Engineer: The target is riboflavin kinase from Candidatus Thermoplasmatota: MILEGVVVSGLGRGGHFLSIPHYRRLLSEITGFEPYPGTLNVLVGRDRALSAVLRGLRIPEAVVDGRTYGGAWLAPVEIVGNPEIPAWAILPDRSAHPDQLEIISDRNLRRALGLRDGDRILLRVKSI

The starting design is a 66-residue minibinder: NKEKIRKKIQKFFSKVEAEFTEAIKELVEINEEAGGGKYMKAVSMLHDAHLASPEIKDKLLEILDA

Predicted starting complex, target first:
């Protein structure tokens, strides 16, 4: 499955979950890399977002030390043209923008790929 | 007492989470086999129900603690 998306800003709220130890620990274990503390937010449309991540892995909601951490769906993706850069697409359960996917990597993807808001990106959804 | 009921509610919704996850994966596979469009509304509805489940659990536990 190939996703075509448009790079958008997170308005200061995208990728915040990567500063939370609970999610960093889980994502490191799942992805095999230490996530860069920021996401590339990509507008793909809700149906495309669901089709991409609901075939992937589930992080269920959890309660740890009396705090509730929302769940997410995630899938590994290949950045078309840059297959060496590891990436995963994430759709949090409580996303304010369910038509967007949050892309994580071991590096700052905007910087690594020279991406700006409005730029198009192609992602190949990988099988689990 | 309240603690027994709390544990039962938490256990029930943990099972519900697992059942939603399995059903969604199966429905997505069926939708893909059908060309990726035919059952997309059903996938979206099942996902919405899945998202609502922990909200209902949280509200039930909140009422119990009141």
């Amino acid at each position: 499955m190939i996703l075509e998306g448009v790079v958008v800003s997170g308005l200061g709220r995208g990728g915040h979950f990567l500063s939370i130890p609970h999610y960093r620990r889980l994502l490191s274990e799942i992805t095999g890399f230490e996530p860069y503390p920021g996401t590339l937010n990509v507008l793909v449309g809700r149906d495309r977002a669901l089709s991409a991540v609901l075939r992937g892995l589930r992080i269920p909601e959890a309660v740890v030390d009396g705090r509730t951490y929302g769940g997410a769906w995630l899938a590994p993706v290949e950045i078309v043209g840059n297959p060496e850069i590891p990436a995963w697409a994430i759709l949090p359960d409580r996303s304010a923008h369910p038509d967007q996917l949050e892309i994580i990597s071991d590096r700052n993807l905007r910087r690594a790929l020279g991406l700006r808001d409005g730029d198009r990106i192609l992602l190949r959804v990988k099988s689990i | 007492n309240k603690e027994k009921i709390r544990k039962k509610i938490q256990k029930f919704f943990s099972k519900v989470e697992a059942e939603f996850t399995e059903a969604i994966k199966e429905l997505v596979e069926i939708n893909e086999e059908a060309g990726g469009g035919k059952y997309m509304k059903a996938v979206s509805m099942l996902h919405d129900a899945h998202l609502a489940s922990p909200e209902i659990k949280d509200k039930l536990l909140e009422i119990l603690d009141a």

How does it sit?

Analyst: Two binder helices meet the target. Helix 1 lays T21, I24, K25 and V28 across a patch around target L54 and W73, with E17 and E32 forming salt bridges to target R58 and R55. Helix 2 sets H47 against target L50 and L54 and makes polar contacts with target R46, R58, E61 and R94. All structures and outcomes here are predictions, untested by experiment.

Engineer: Binder D58, on helix 2, pairs with target R94 and lies near the like-charged target E61. What does D58E do?

Analyst: Predicted binding is about the same. The longer acid keeps both the salt bridge and the unfavorable neighbor. The starting design stays as the parent, the best design so far, on which each variant is built.

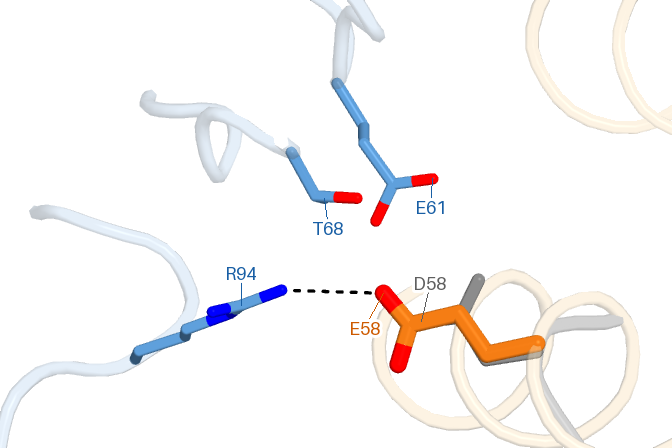
D58E near target E61, T68 and R94, with the old side chain gray, the new one orange and target residues blue. Here and below, any dashes link polar atoms that lie close in one sampled model; the text counts only contacts that most of the models share.

Engineer: On helix 1, E17 pairs with target R58 and rests against target P60. What about E17R?

Analyst: This variant is predicted to bind far worse. R17 cannot be placed reliably, so its contacts are unknown, but a positive charge facing R58 plausibly turns attraction into repulsion.

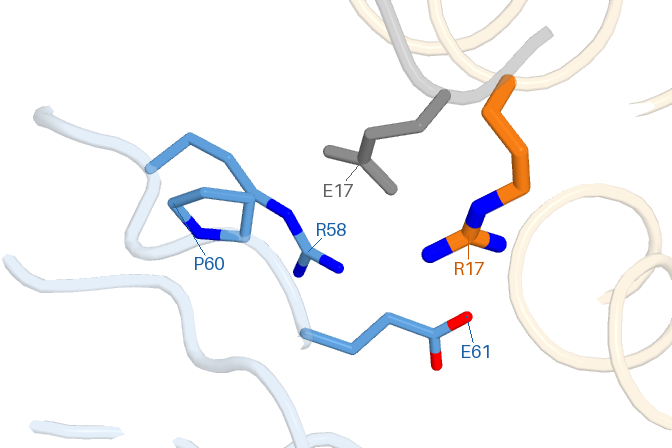
E17R with target R58, P60 and E61.

Engineer: V28, also on helix 1, touches target L54 and R55. How does V28A fare?

Analyst: It is predicted to bind more tightly and becomes the parent. Alanine keeps both contacts, while binder E29 gains a salt bridge to R55 and binder E32 settles against that arginine. The smaller side chain may let this end of the helix fit more closely.

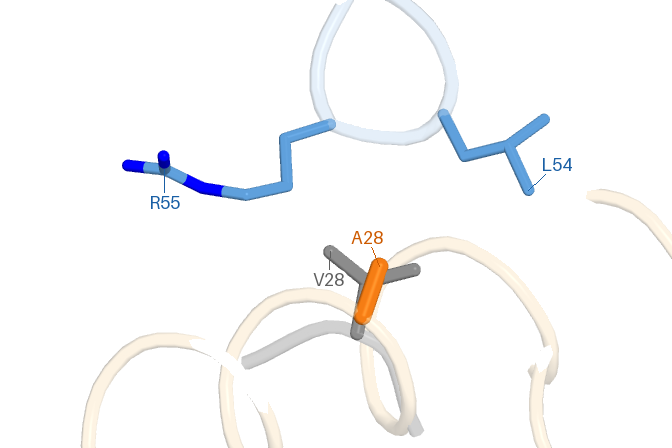
V28A with target L54 and R55.

Engineer: And E17Q, at the glutamate beside target R58 and P60?

Analyst: That is expected to hurt. Glutamine only grazes R58. Binder H50 gains a hydrogen bond to target W73, but binder K25 loses one to the target G56 backbone, and A28 leaves target R55. Since glutamine is close to glutamate in size, the missing charge is the likely cause.

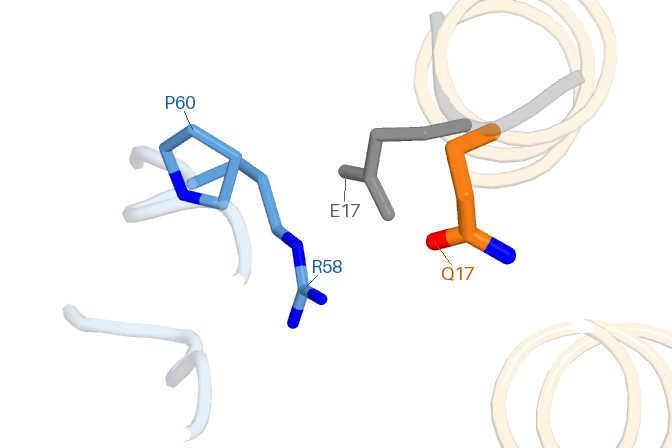
E17Q with target R58 and P60.

Engineer: I24 on helix 1 lies against target L54 and W73. What happens with I24N?

Analyst: It is about level with the parent by the score. Asparagine keeps W73 and loses L54, while binder E29 and P54 pick up packing against target R55 and E61, perhaps compensating. The mutation is not kept.

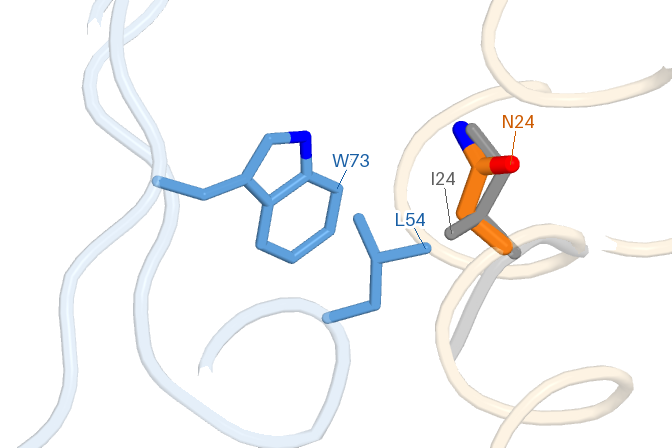
I24N with target L54 and W73.

Engineer: I24R+D48H changes that same isoleucine along with helix 2's D48, which forms a salt bridge with target R46. What is the result?

Analyst: The pair is predicted to bind much more weakly. R24 still meets target L54 and W73 and hydrogen-bonds to the V53 backbone, but H48 hardly reaches R46. Binder T21 and K25 lose W73, and K25 loses target G56, despite some new packing along helix 2. The broken bridge and a disturbed helix 1 could both contribute.

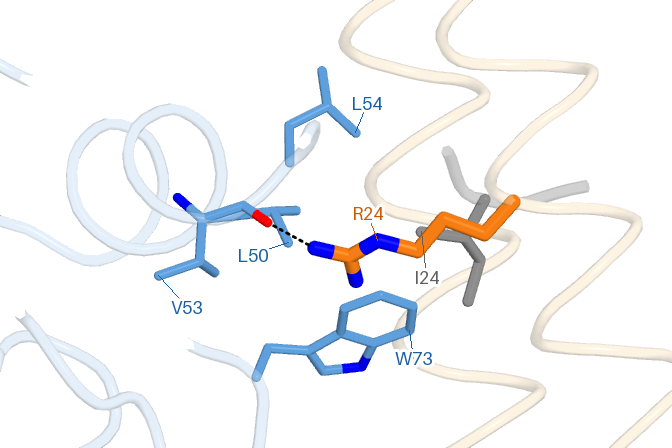
I24R with target L50, V53, L54 and W73.

Engineer: S44 on helix 2 hydrogen-bonds to target R46. What does S44A do?

Analyst: Predicted binding hardly moves, and the parent stays. Alanine just brushes target R46 and L50, which suggests that the serine's hydrogen bond adds little.

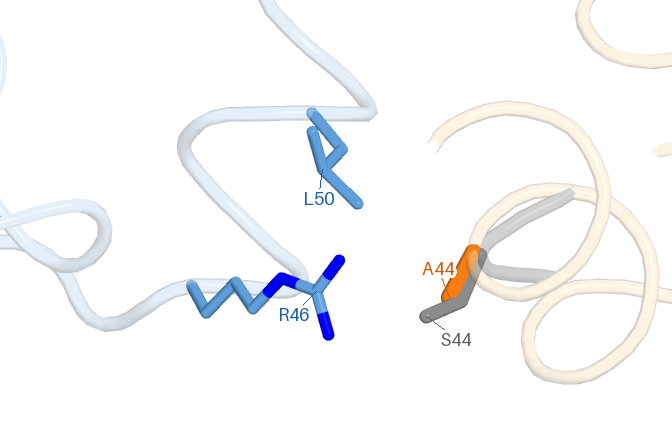
S44A with target R46 and L50.

Engineer: In E22K+H47Y, helix 1's E22 has no lasting target contact, while helix 2's H47 sits against target L50 and L54. How does it compare?

Analyst: It is superior by the score, so both mutations join V28A in the parent. K22 makes no consistent contact either, Y47 keeps both leucines, and binder H50 gains a hydrogen bond to target W73. The larger ring may cover the hydrophobic patch better, but neither mutation is tried alone, so the credit cannot be assigned.

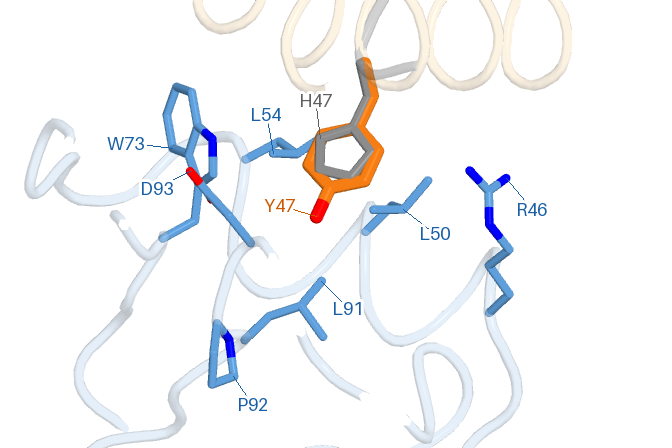
H47Y with target R46, L50, L54, W73, L91, P92 and D93.

Engineer: H50 on helix 2 now hydrogen-bonds to target R58 and W73 and leans on R58. What about H50F?

Analyst: It is predicted to bind worse. Phenylalanine still leans on R58 but cannot make those hydrogen bonds. Binder K25 also loses its bond to target G56, although binder D58 regains its bridge to target R94. The site seems to need histidine's polar atoms as well as a ring.

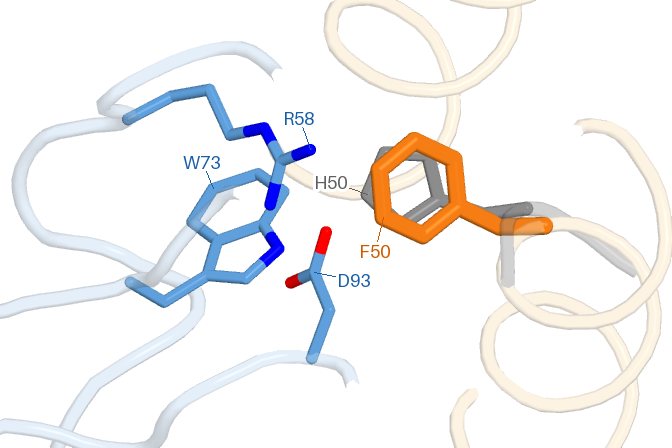
H50F with target R58, W73 and D93.

Engineer: What if S44R replaces the serine bonded to target R46?

Analyst: No real change in binding is expected, so serine stays. R44 forms a salt bridge with target D47 but brings positive charge close to R46, and the two effects may cancel.

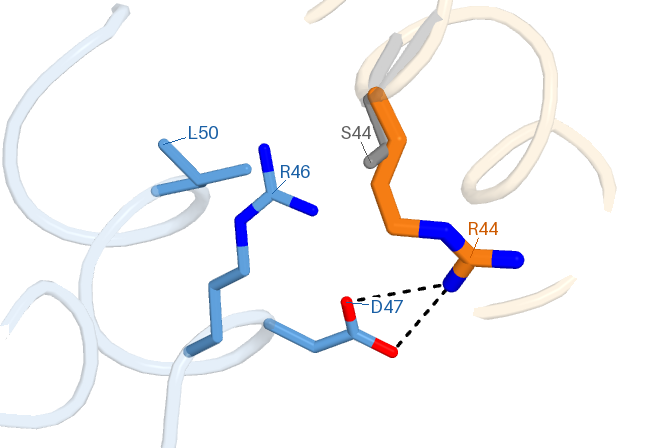
S44R with target R46, D47 and L50.

Engineer: E32 on helix 1 rests against target R55. How does E32Q do?

Analyst: It roughly ties with the parent by the score and is not adopted. Glutamine makes the same contact. In this parent E32 has no salt bridge to lose, which may be why its charge is dispensable.

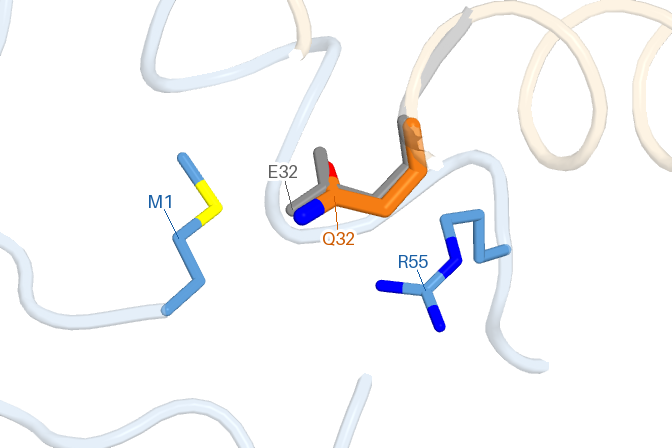
E32Q with target M1 and R55.

Engineer: Helix 1's K25 bonds to the target G56 backbone and lies on W73, and helix 2's L51 touches target D93. What comes of K25E+L51F?

Analyst: It is far inferior by the score. Neither new side chain has a dependable placement, so contacts cannot explain the drop. Glutamate cannot donate lysine's hydrogen bond, and phenylalanine might crowd the D93 loop, but either or both could be responsible.

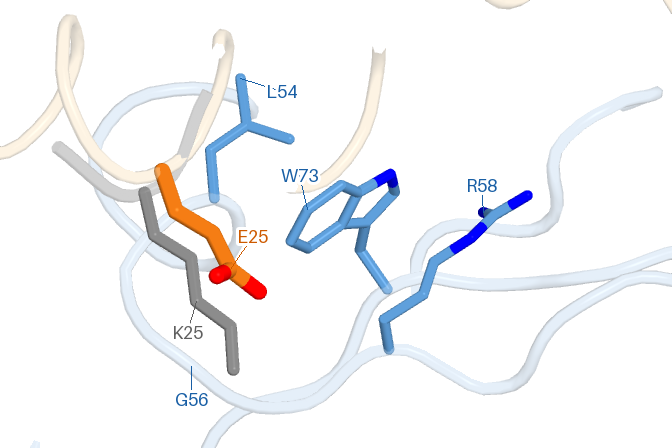
K25E with target L54, G56, R58 and W73.

Engineer: How about E17D, where the glutamate pairs with target R58 and touches P60?

Analyst: It is predicted to bind about as well, and the parent is unchanged. Aspartate gives up P60 but keeps the salt bridge, and binder D58 pairs with target R94. Taken with E17Q and E17R, this suggests that negative charge matters more here than length.

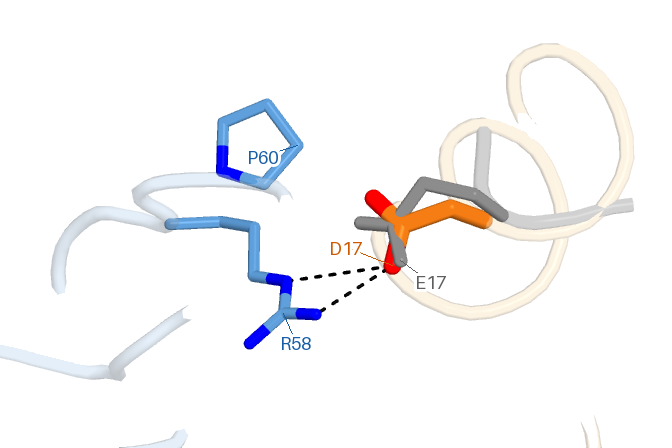
E17D with target R58 and P60.

Engineer: On helix 2, M40 touches target D47 and L50, and H50 bonds to target R58 and W73. What does M40T+H50D give?

Analyst: It is expected to hurt badly. T40 keeps D47 but loses L50. D50 trades histidine's contacts for a salt bridge to R58, and binder E29 loses its bridge to target R55. The new charge pair apparently cannot repay those losses, though each mutation's share is unknown.

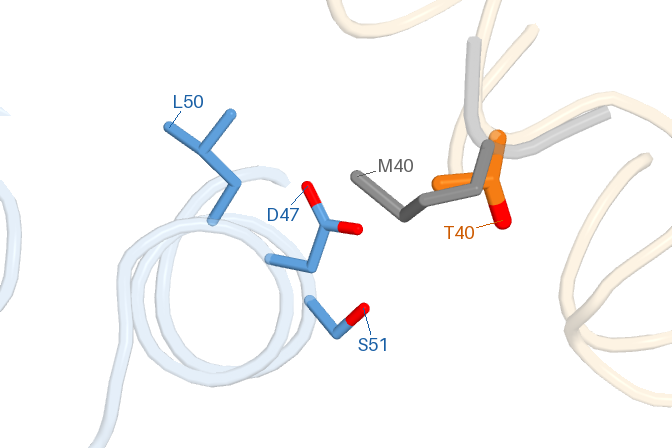
M40T with target D47, L50 and S51.

Engineer: E29 on helix 1 both lies against target R55 and pairs with its charge. What about E29D?

Analyst: Modelled binding is essentially unchanged, so E29 stays. Aspartate holds the salt bridge without the packing, which seems to count for little.

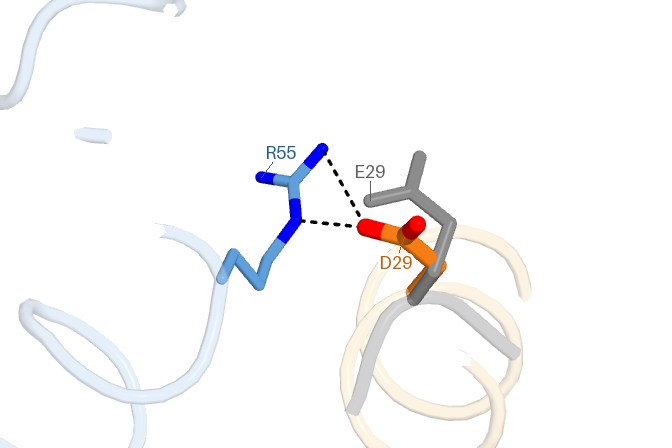
E29D with target R55.

Engineer: And E29Q, at that same contact with target R55?

Analyst: It is comparable by the score, and the parent stands. Glutamine keeps the packing without the salt bridge, so neither interaction looks essential while the other remains.

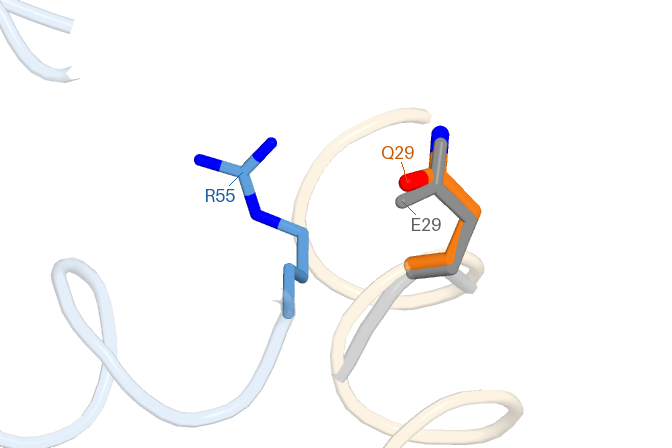
E29Q with target R55.

Engineer: P54 on helix 2 only skims target E61. What does P54F do?

Analyst: It is predicted to bind better and is carried into the parent. Phenylalanine lies against E61, binder E17 gains a hydrogen bond to the E61 backbone, and binder D58 bridges to target R94. Against that, E17 nears the like-charged target D93, and binder H50 loses its packing with target R58. The ring's added surface may help, as may removing a proline from a helix.

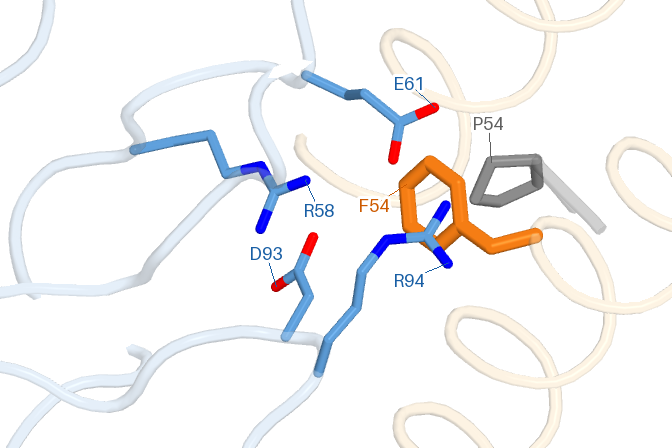
P54F with target R58, E61, D93 and R94.

Engineer: Binder E17 now contacts target R58, P60 and E61 and sits near D93, which binder L51 touches. How does E17R+L51R fare?

Analyst: It is predicted to bind more weakly. R17 switches to a salt bridge with E61, and R51 bonds to the target backbone at D93 and S95. Binder Q10 and S14 gain hydrogen bonds too, but A28, Y47 and H50 lose their respective contacts with target R55, L54 and R58. The new bonds at the edge may come at the center's expense.

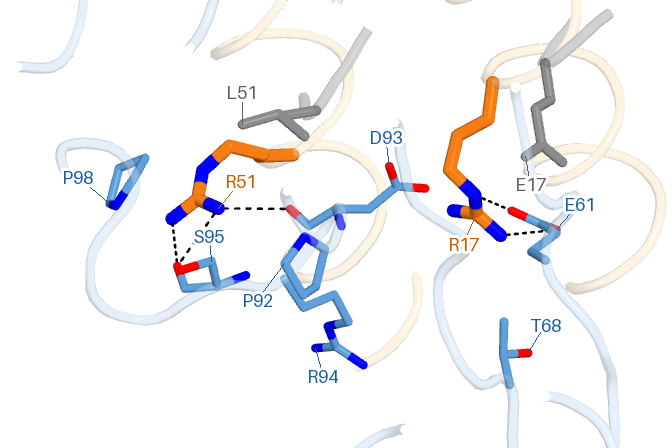
E17R+L51R with target E61, T68, P92, D93, R94, S95 and P98.

Engineer: Binder E29 and D48 form salt bridges with target R55 and R46. What happens with E29N+D48W?

Analyst: It is inferior by the score. N29 hydrogen-bonds to R55 and W48 rests on target R46 and P98, but both bridges are gone. The tolerance of E29Q points toward D48W as the cause, though no variant isolates it.

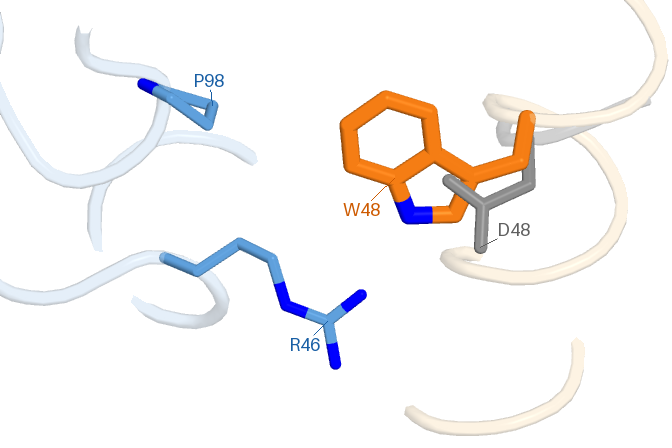
D48W with target R46 and P98.

Engineer: Which design is best overall?

Analyst: The one carrying E22K+V28A+H47Y+P54F, which has a confidently modelled interface and is predicted to bind far better than the start: NKEKIRKKIQKFFSKVEAEFTKAIKELAEINEEAGGGKYMKAVSMLYDAHLASFEIKDKLLEILDA

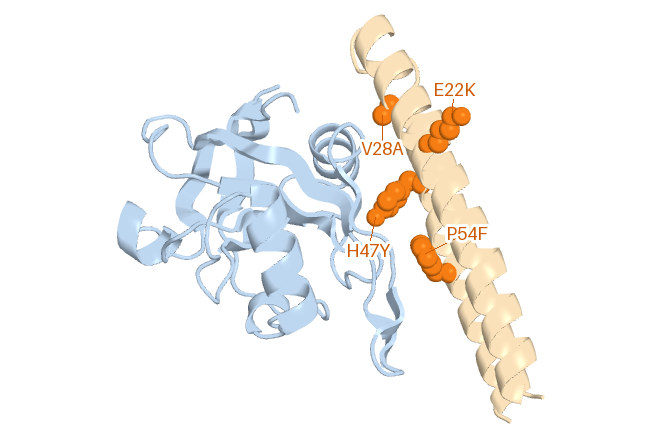
The final complex, with the target pale blue, the binder pale orange and side chains that differ from the start as orange spheres.

Engineer: What does this target want from a binder?

Analyst: The predictions favor covering target L50, L54 and W73, here with binder T21, I24, K25, A28, M40 and Y47, and giving target R58 polar partners. Binder position 17 does best with an acid of either length, and 50 with a hydrogen-bonding histidine. A small side chain suits 28, phenylalanine suits 54, and tyrosine at 47 is favored at least together with K22. Binder positions 29, 32 and 44 tolerate the single changes tried, as do 24 with asparagine and 58 with glutamate.

The predictions argue against removing or reversing the charge at 17, or putting phenylalanine at 50. Less certainly, because the evidence comes from paired mutations, they favor keeping K25, M40, D48 and L51 and avoiding arginine at 24 or aspartate at 50. A new salt bridge or hydrogen bond is not expected to help when the central packing is lost along the way.